# A nanobody against a tryptophan site on a hemagglutinin

Let's begin with a tryptophan. It sits on a strand of our target, a hemagglutinin from Enterobacteriaceae, with its broad aromatic ring within reach of a nanobody's third binding loop. Every structure and binding effect we discuss comes from computer modelling, and none is measured.

Here is the target: MAKAGADIVKTETVFDSIKATQPAIPGTSIPKSFELNVNGQIVWVNPNATIHMGEYLTRNGLSHSTSEGSQAMLASLQSAFKDASSQGLKFNEKMQVGRWELVFSQRPTDPYPVLKHALYK

And here is the starting nanobody: QVQLVESGGGLVQPGGSLRLSCAASRSLSSDDVVGWYRQAPGKERESVASHFDGGITLYADSVKGRFTISRDNAKNTVYLQMNSLKPEDTAVYYCTTQGADSPSASWGQGTQVTVSS

Predicted structure:
């Protein structure tokens, strides 16, 4: 995603849905792990998932932005999670949702699912 | 649930090297995230190095090129090789592990590294 046009858009929509559980990956605004809440449906996005987002931003020259690249990536993930949830989450197997390859899990004692793999292609 | 014991800390002159080891009390899964944090007196704890699933590593800018994290799953051990040490690296170093499904990390007791003339 190019940086063009993003500077005017209010950023609070995607970051309002995120509660960081670790500090951001250096060079990005993506927390190393976080809770993502979409209309009361919560997923914990673990460090194995977020590290791939950081790598994508770095590979595409977007890692120096504190807001634009990270916001676009997280907004895309938010939309993908919404779509995946509407289809019914599948656990411990790959779900392809748009450009995202996602793997969810949930142990019986977990309060909500874990996104343990999130590769944007 | 995992007990972590660090070793290998000590006093070293600037430019020297140390290798830290972290022994885990039970098997580490390949998708566990392992890492090293440090805390200098009066400062916030900071991430130094992390090792993710697939062999991906992440380093603080201040240690890139000087420090190397590695792990030996057969020995349930995580290592931090620290080269070209500087006085700014003086801190208590903590080993961490975080299960893929666990929002909370396990922490060791820490090992002191002091870089001083």
């Amino acid at each position: 995603m190019a940086k063009a046009g993003a500077d005017i858009v209010k950023t609070e929509t995607v970051f309002d849905s995120i509660k960081a559980t670790q500090p951001a990956i250096p060079g990005t605004s993506i927390p190393k792990s976080f809770e993502l809440n979409v209309n009361g449906q919560i997923v914990w996005v673990n460090p194995n998932a977020t590290i791939h987002m950081g790598e994508y931003l770095t590979r595409n020259g977007l890692s120096h932005s504190t807001s634009e690249g990270s916001q676009a990536m997280l907004a895309s993930l938010q939309s993908a999670f919404k779509d995946a949830s509407s289809q019914g989450l599948k656990f411990n197997e790959k779900m392809q949702v748009g450009r995202w390859e996602l793997v969810f899990s949930q142990r019986p004692t977990d309060p909500y699912p874990v996104l343990k793999h999130a590769l944007y292609k | 649930q995992v007990q972590l014991v660090e070793s290998g800390g000590g006093l070293v002159q600037p430019g020297g090297s140390l290798r830290l080891s972290c022994a885990a009390s039970r098997s580490l899964s390949s998708d566990d995230v392992v890492g090293w944090y440090r805390q200098a007196p009066g400062k916030e704890r900071e991430s130094v190095a992390s090792h993710f699933d697939g062999g991906i590593t992440l380093y603080a800018d201040s240690v890139k090129g000087r420090f190397t994290i590695s792990r030996d799953n057969a020995k349930n051990t995580v290592y931090l090789q620290m080269n070209s040490l500087k006085p700014e690296d003086t801190a208590v170093y903590y080993c961490t592990t975080q299960g893929a499904d666990s929002p909370s990390a396990s922490w060791g007791q820490g090992t002191q590294v002091t870089v001083s003339s």

Numbering runs sequentially along each chain, without an antibody numbering scheme. The tryptophan is the target's W44, and the nanobody's CDR3 lies against it. CDR1 and CDR2 meet the target's helical residues, including P47, N48 and I51. All substitutions are in the nanobody, and each mutant is built on, and compared with, the best design so far.

## The CDR3 tip and the neighbors of the target's P47

We start with A100G + D101I. In CDR3, the backbone of A100 hydrogen-bonds to the target's N46, while D101 bonds to the target's S105 and R107 and lies near the like-charged D110. The predicted effect is strongly negative. The model cannot place this mutant reliably. Glycine may loosen the loop, and isoleucine has no hydrogen-bonding group to offer S105.

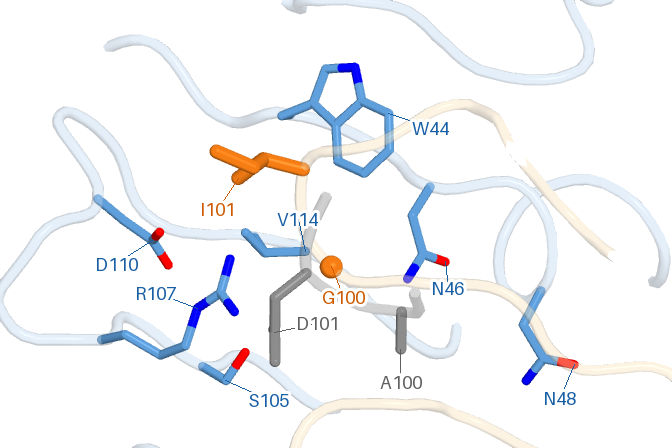
A100G + D101I near the target's N46, S105 and R107, with old side chains gray, new ones orange and target residues blue. Dashes in these pictures mark polar contacts in a single prediction; the text goes by what most predictions agree on, which may be fewer bonds.

Now take V33Q + F52H. V33 in CDR1 and F52 in CDR2 both rest on the target's P47, and F52 also reaches its K32 and I51. Predicted binding is sharply reduced, and no dependable binding mode emerges. Both substitutions make a greasy contact more polar, which probably suits proline and isoleucine poorly.

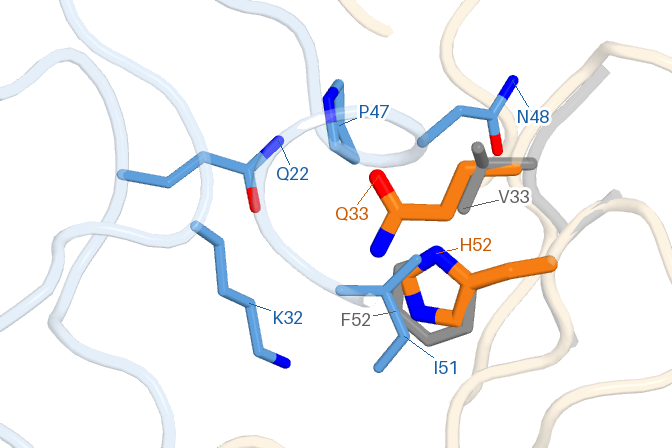
V33Q + F52H beside the target's K32, P47 and I51.

In L58A + G99S, we shorten a CDR2 leucine that leans on the target's P26 and replace a CDR3 glycine with no lasting contact. Predicted binding is improved, making this the best design so far. A58 loses the contact, and S99 merely grazes the target's W44. Elsewhere, D101 forms a salt bridge with the target's R107 and P103 reaches its T21, while the nanobody's S50 and I56 lose contacts. Perhaps the nanobody settles toward CDR3.

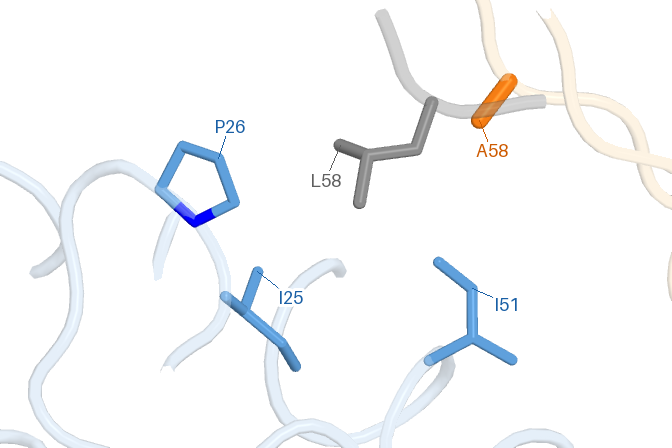
L58A near the target's I25, P26 and I51.

Next comes V33Y + S102V. V33 sits on the target's P47, and S102 in CDR3 only brushes its W44 and R107. Here the predicted effect is large and negative. Yet Y33 keeps P47, reaches the target's Q22 and hydrogen-bonds to its K32, while V102 stays peripheral. The contacts don't explain the loss, so be wary of equating more contact with a better design.

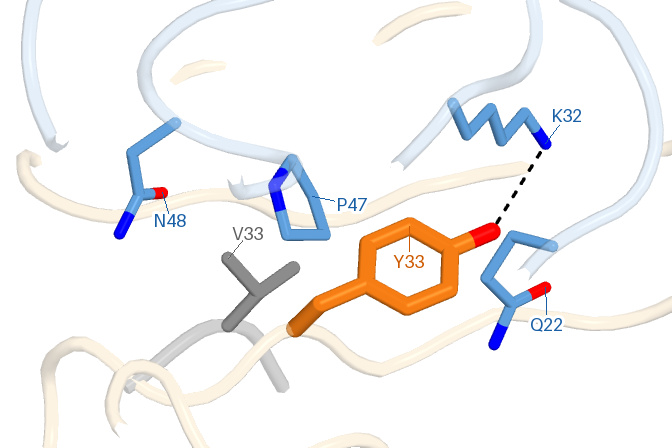
V33Y among the target's Q22, K32, P47 and N48.

V33I + S102L changes the same two residues, the valine on the target's P47 and the serine skimming its W44 and R107. Predicted binding is essentially unchanged, so we keep the earlier design. I33 touches the target's P47 and N48, and L102 remains at the fringe. Isoleucine probably fits because it preserves valine's branched, nonpolar character.

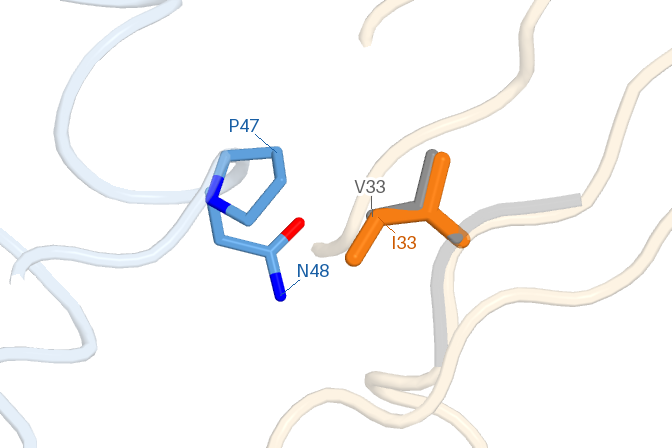
V33I against the target's P47 and N48.

With V33M + A100L, we lengthen both the valine on the target's P47 and the alanine whose backbone holds its N46. We get greatly reduced predicted binding and no trustworthy complex. Both newcomers are nonpolar, so shape or crowding is a plausible cause, at either position.

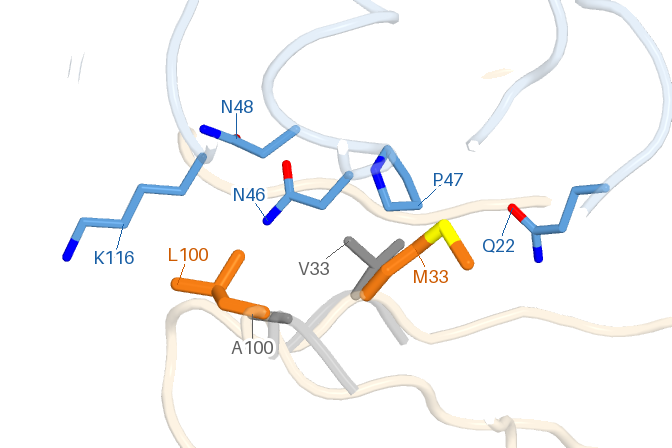
V33M + A100L near the target's N46, P47 and N48.

## Around the target's W44

Consider A100H + P103V. A100 supplies that backbone bond to the target's N46, and P103, further along CDR3, lies on its T21 and W44. The predicted effect is heavily negative, with no convincing placement. Histidine may crowd the loop, or removing proline may relax its shape.

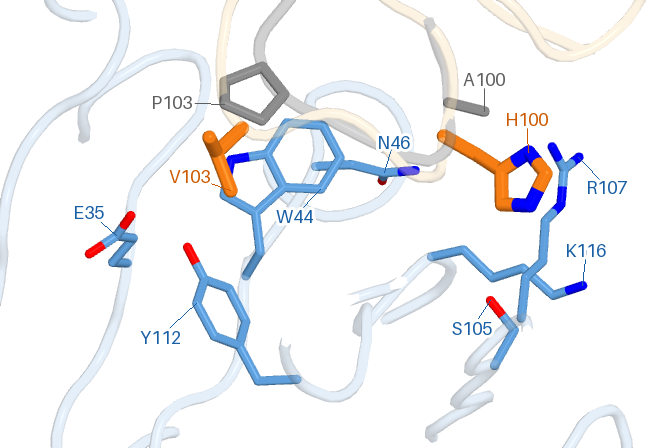
A100H + P103V near the target's E35, W44 and N46.

I56V + P103D trims a CDR2 isoleucine that now just skirts the target's I51, H52 and E55, and replaces the proline on its T21 and W44. Predicted binding is much reduced, and the model finds no reliable arrangement. A short, charged aspartate is probably a poor partner for the tryptophan ring, though the valine could contribute.

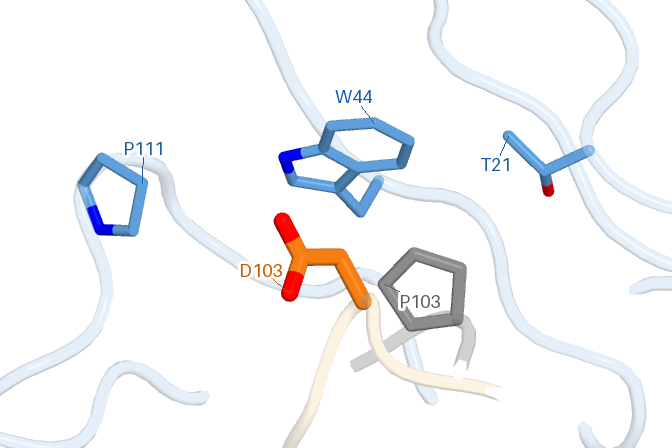
P103D beside the target's T21, W44 and P111.

What about S29F + S99G? S29 in CDR1 has no regular partner, and S99 grazes the target's W44. The predicted effect is neutral, and we keep neither substitution. F29 brushes the target's R107, while G99 loses touch. Since glycine returns at no apparent cost, L58A may account for the earlier gain, unless F29 is compensating.

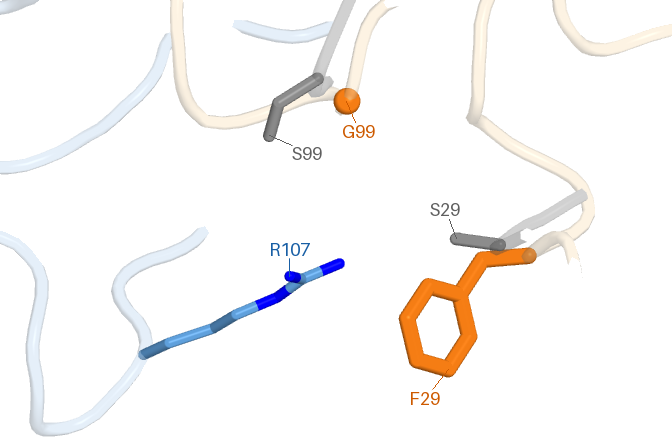
S29F + S99G, shown with the target's R107.

Then we have P103R + A105K, both in CDR3. The proline rests on the target's T21 and W44, and the alanine makes no consistent contact. The predicted effect is positive, and both substitutions carry forward. R103 lies along W44, forms a salt bridge with the target's E35 and hydrogen-bonds to its Y112. Arginine plausibly suits this spot because it can cover a ring and still reach an acid. K105 only approaches the target's like-charged K32. Meanwhile, S50 and I56 regain their contacts and D101 loses its salt bridge.

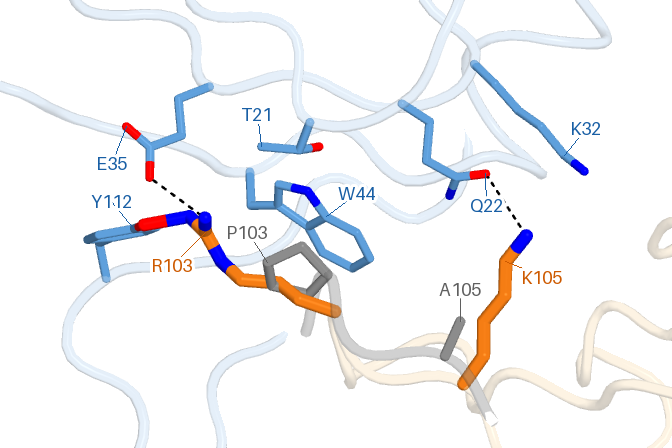
P103R + A105K near the target's K32, E35, W44 and Y112.

## The flanks, from the target's H52 to its K116

Look now at G54E + D101Y. G54 in CDR2 has no stable partner, while D101 bonds to the target's S105 and R107. Predicted binding is improved, and this becomes the best design so far. E54 hydrogen-bonds to the target's H52. Y101 keeps a bond to S105 and lies against S105, R107 and the target's V114, so it seems to preserve the polar link while covering more surface. The nanobody's D31 also gains a salt bridge to the target's K116, although S50 and F52 let go of the target's K32. Either substitution could drive the gain.

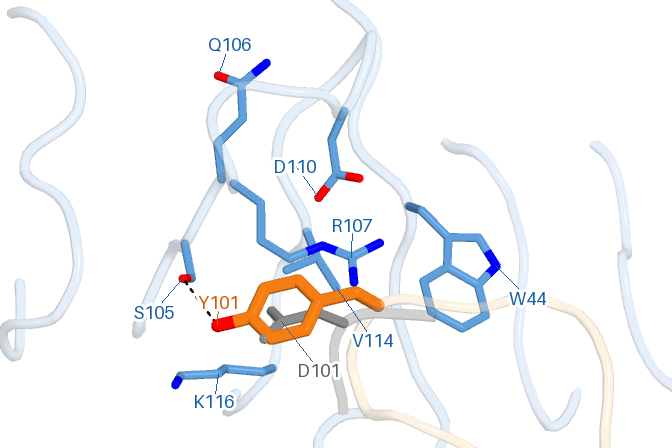
D101Y among the target's S105, R107, D110 and V114.

D31Y + S102Y replaces the CDR1 aspartate, which pairs with the target's K116 and bonds through its backbone to N48, and the serine at the edge of the target's W44. The result is a large negative predicted effect. The nanobody shifts, neither tyrosine finds a lasting contact, and E54 loses the target's H52. Lost charge pairing and added bulk are both possible causes.

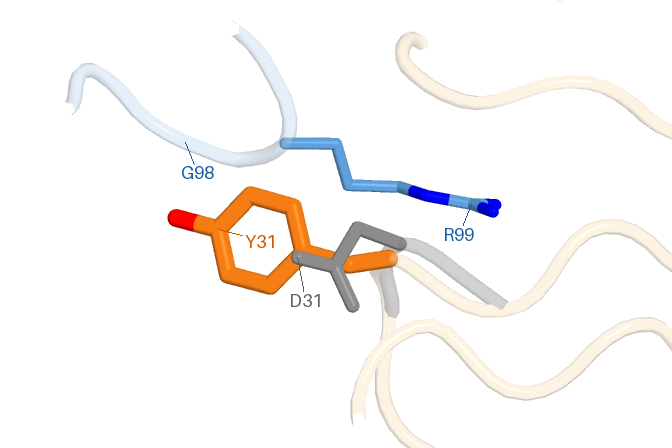
D31Y near the target's G98 and R99, with the old binder laid onto the new pose.

In I56A + Q98L, the isoleucine lies on the target's I51 and E55, and the CDR3 glutamine hydrogen-bonds to its Q22. Predicted binding is substantially reduced. A56 loses contact, L98 rests on the target's P47, and both E54 and Y101 lose their hydrogen bonds. The new nonpolar contact apparently cannot replace what is given up.

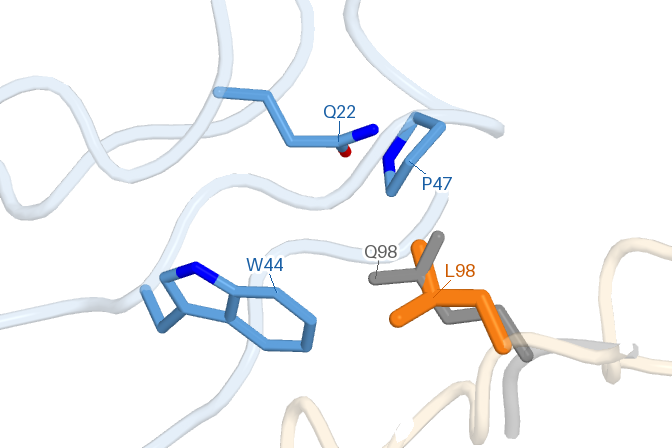
Q98L near the target's Q22, W44 and P47.

We turn to E54D + R103P. E54 bonds to the target's H52, while R103 now covers its T21 and W44 and pairs with E35. The predicted effect is negative. D54 keeps the H52 bond and P103 keeps T21 and W44, but the salt bridge disappears. That points toward the arginine's charge, although the substitutions are not tested separately.

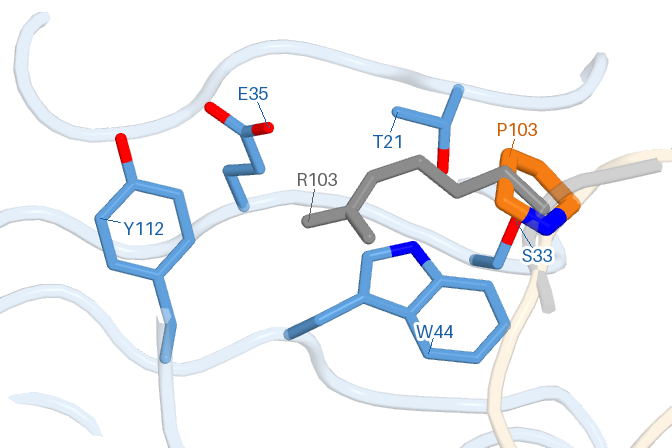
R103P beside the target's T21, E35 and W44.

D31H + I56H puts histidines in place of the aspartate holding the target's N48 and K116 and the isoleucine on its I51 and E55. Predicted binding is severely reduced, and the model settles on no credible complex. Histidine cannot supply the negative charge that K116 probably prefers, but this mutant alone cannot assign blame.

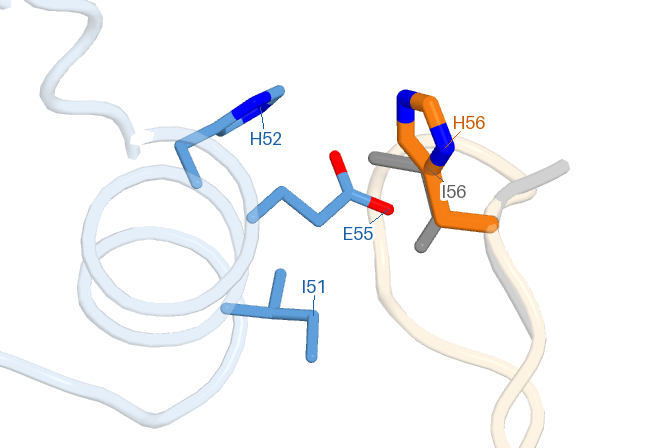
I56H near the target's I51, H52 and E55, with the variant laid onto the earlier design's pose.

## The target's strands and its N48

Take Y101D + R103I. The tyrosine contacts the target's S105, R107 and V114, and the arginine its T21, E35 and W44. For this mutant the predicted effect is strongly negative. D101 retains only R107, and I103 touches T21 and W44 without reaching E35. Losing the hydrogen bond, ring contacts and salt bridge together likely undermines CDR3.

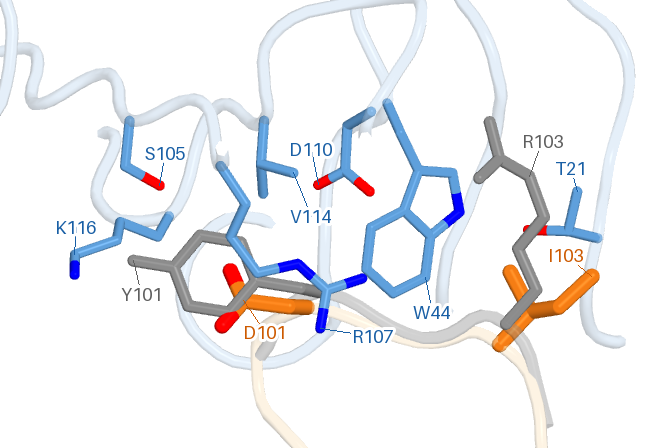
Y101D + R103I near the target's W44, S105, R107 and V114.

Over in CDR2, we try D53Y + I56H. D53 touches the target's N48 and bonds to it through the backbone, while I56 lies on its I51 and E55. Predicted binding is about the same, so neither substitution is kept. Y53 preserves the backbone bond and reaches the target's K116 and H117. H56 contacts the target's I51 and H52 and hydrogen-bonds to E55, while E54 trades H52 for the target's K94. Histidine can evidently fit at 56 here, which casts suspicion on D31H in the earlier pair.

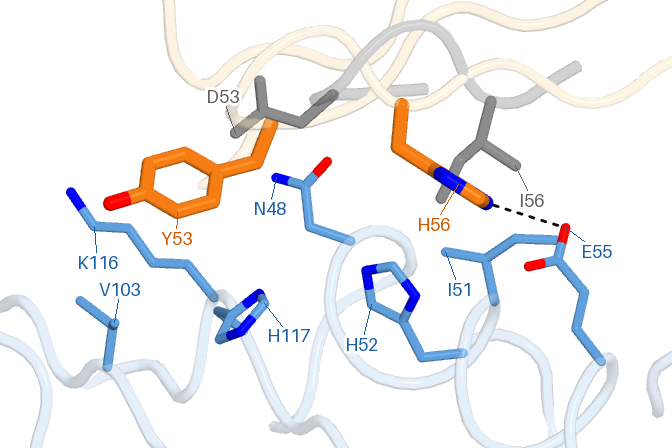
D53Y + I56H near the target's N48, I51, E55, K116 and H117.

D31L + K105R replaces the aspartate that holds the target's N48 and K116, along with a lysine that grazes its Q22. We see a steep reduction in predicted binding. L31 keeps the backbone bond but has no salt bridge, R105 remains marginal, and Y101 loses the target's S105 and V114. Since lysine to arginine is conservative, the missing acid is the likelier cause.

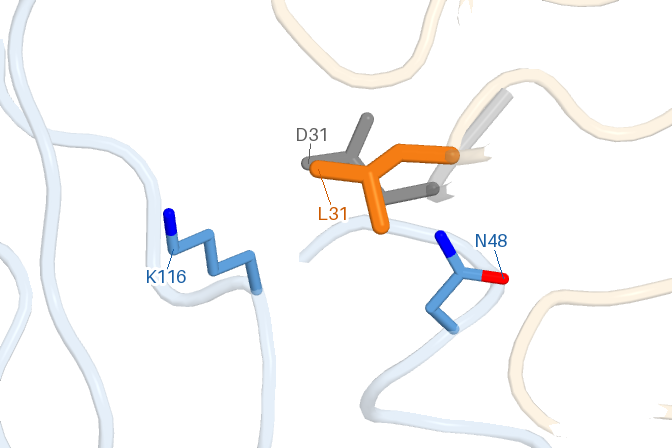
D31L beside the target's N48 and K116.

## What this surface asks of a binder

The best design overall combines L58A + G99S, P103R + A105K and G54E + D101Y. Its predicted binding is greatly improved over the start, and its interface is modelled with confidence.

Its sequence is: QVQLVESGGGLVQPGGSLRLSCAASRSLSSDDVVGWYRQAPGKERESVASHFDEGITAYADSVKGRFTISRDNAKNTVYLQMNSLKPEDTAVYYCTTQSAYSRSKSWGQGTQVTVSS

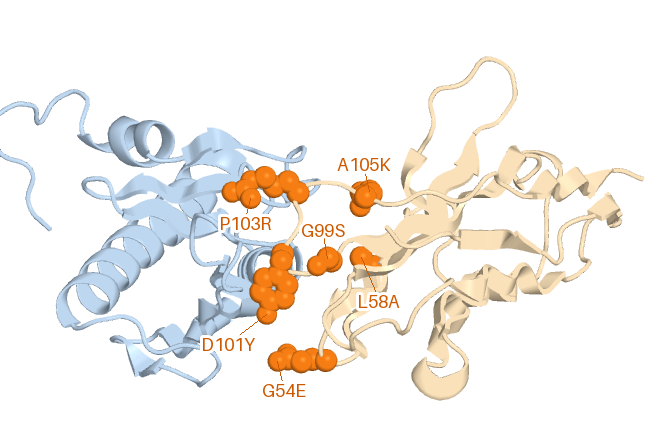
The whole final complex, with the target pale blue, the nanobody pale orange and side chains that differ from the start as orange spheres.

Because substitutions come in pairs, our lessons about single positions are inferences. In CDR3, the predictions favor arginine at 103, spanning the target's W44 and E35, and tyrosine at 101, bonding to its S105 while covering R107 and V114. They favor keeping glutamine at 98 for the target's Q22, and a small alanine at 100, whose backbone meets N46.

In CDR1 and CDR2, they favor aspartate at 31 for the target's K116, an acid at 54 for its H52, phenylalanine at 52 over its P47 and I51, and enough side chain at 56 to reach its I51 and E55. The nanobody's 31 and 53 also hold the target's N48 through their backbones.

The predictions argue against removing the charge at 31 or 103, replacing A100, or straying from valine or isoleucine at 33. What they favor here is nonpolar contact combined with well-placed complementary charges.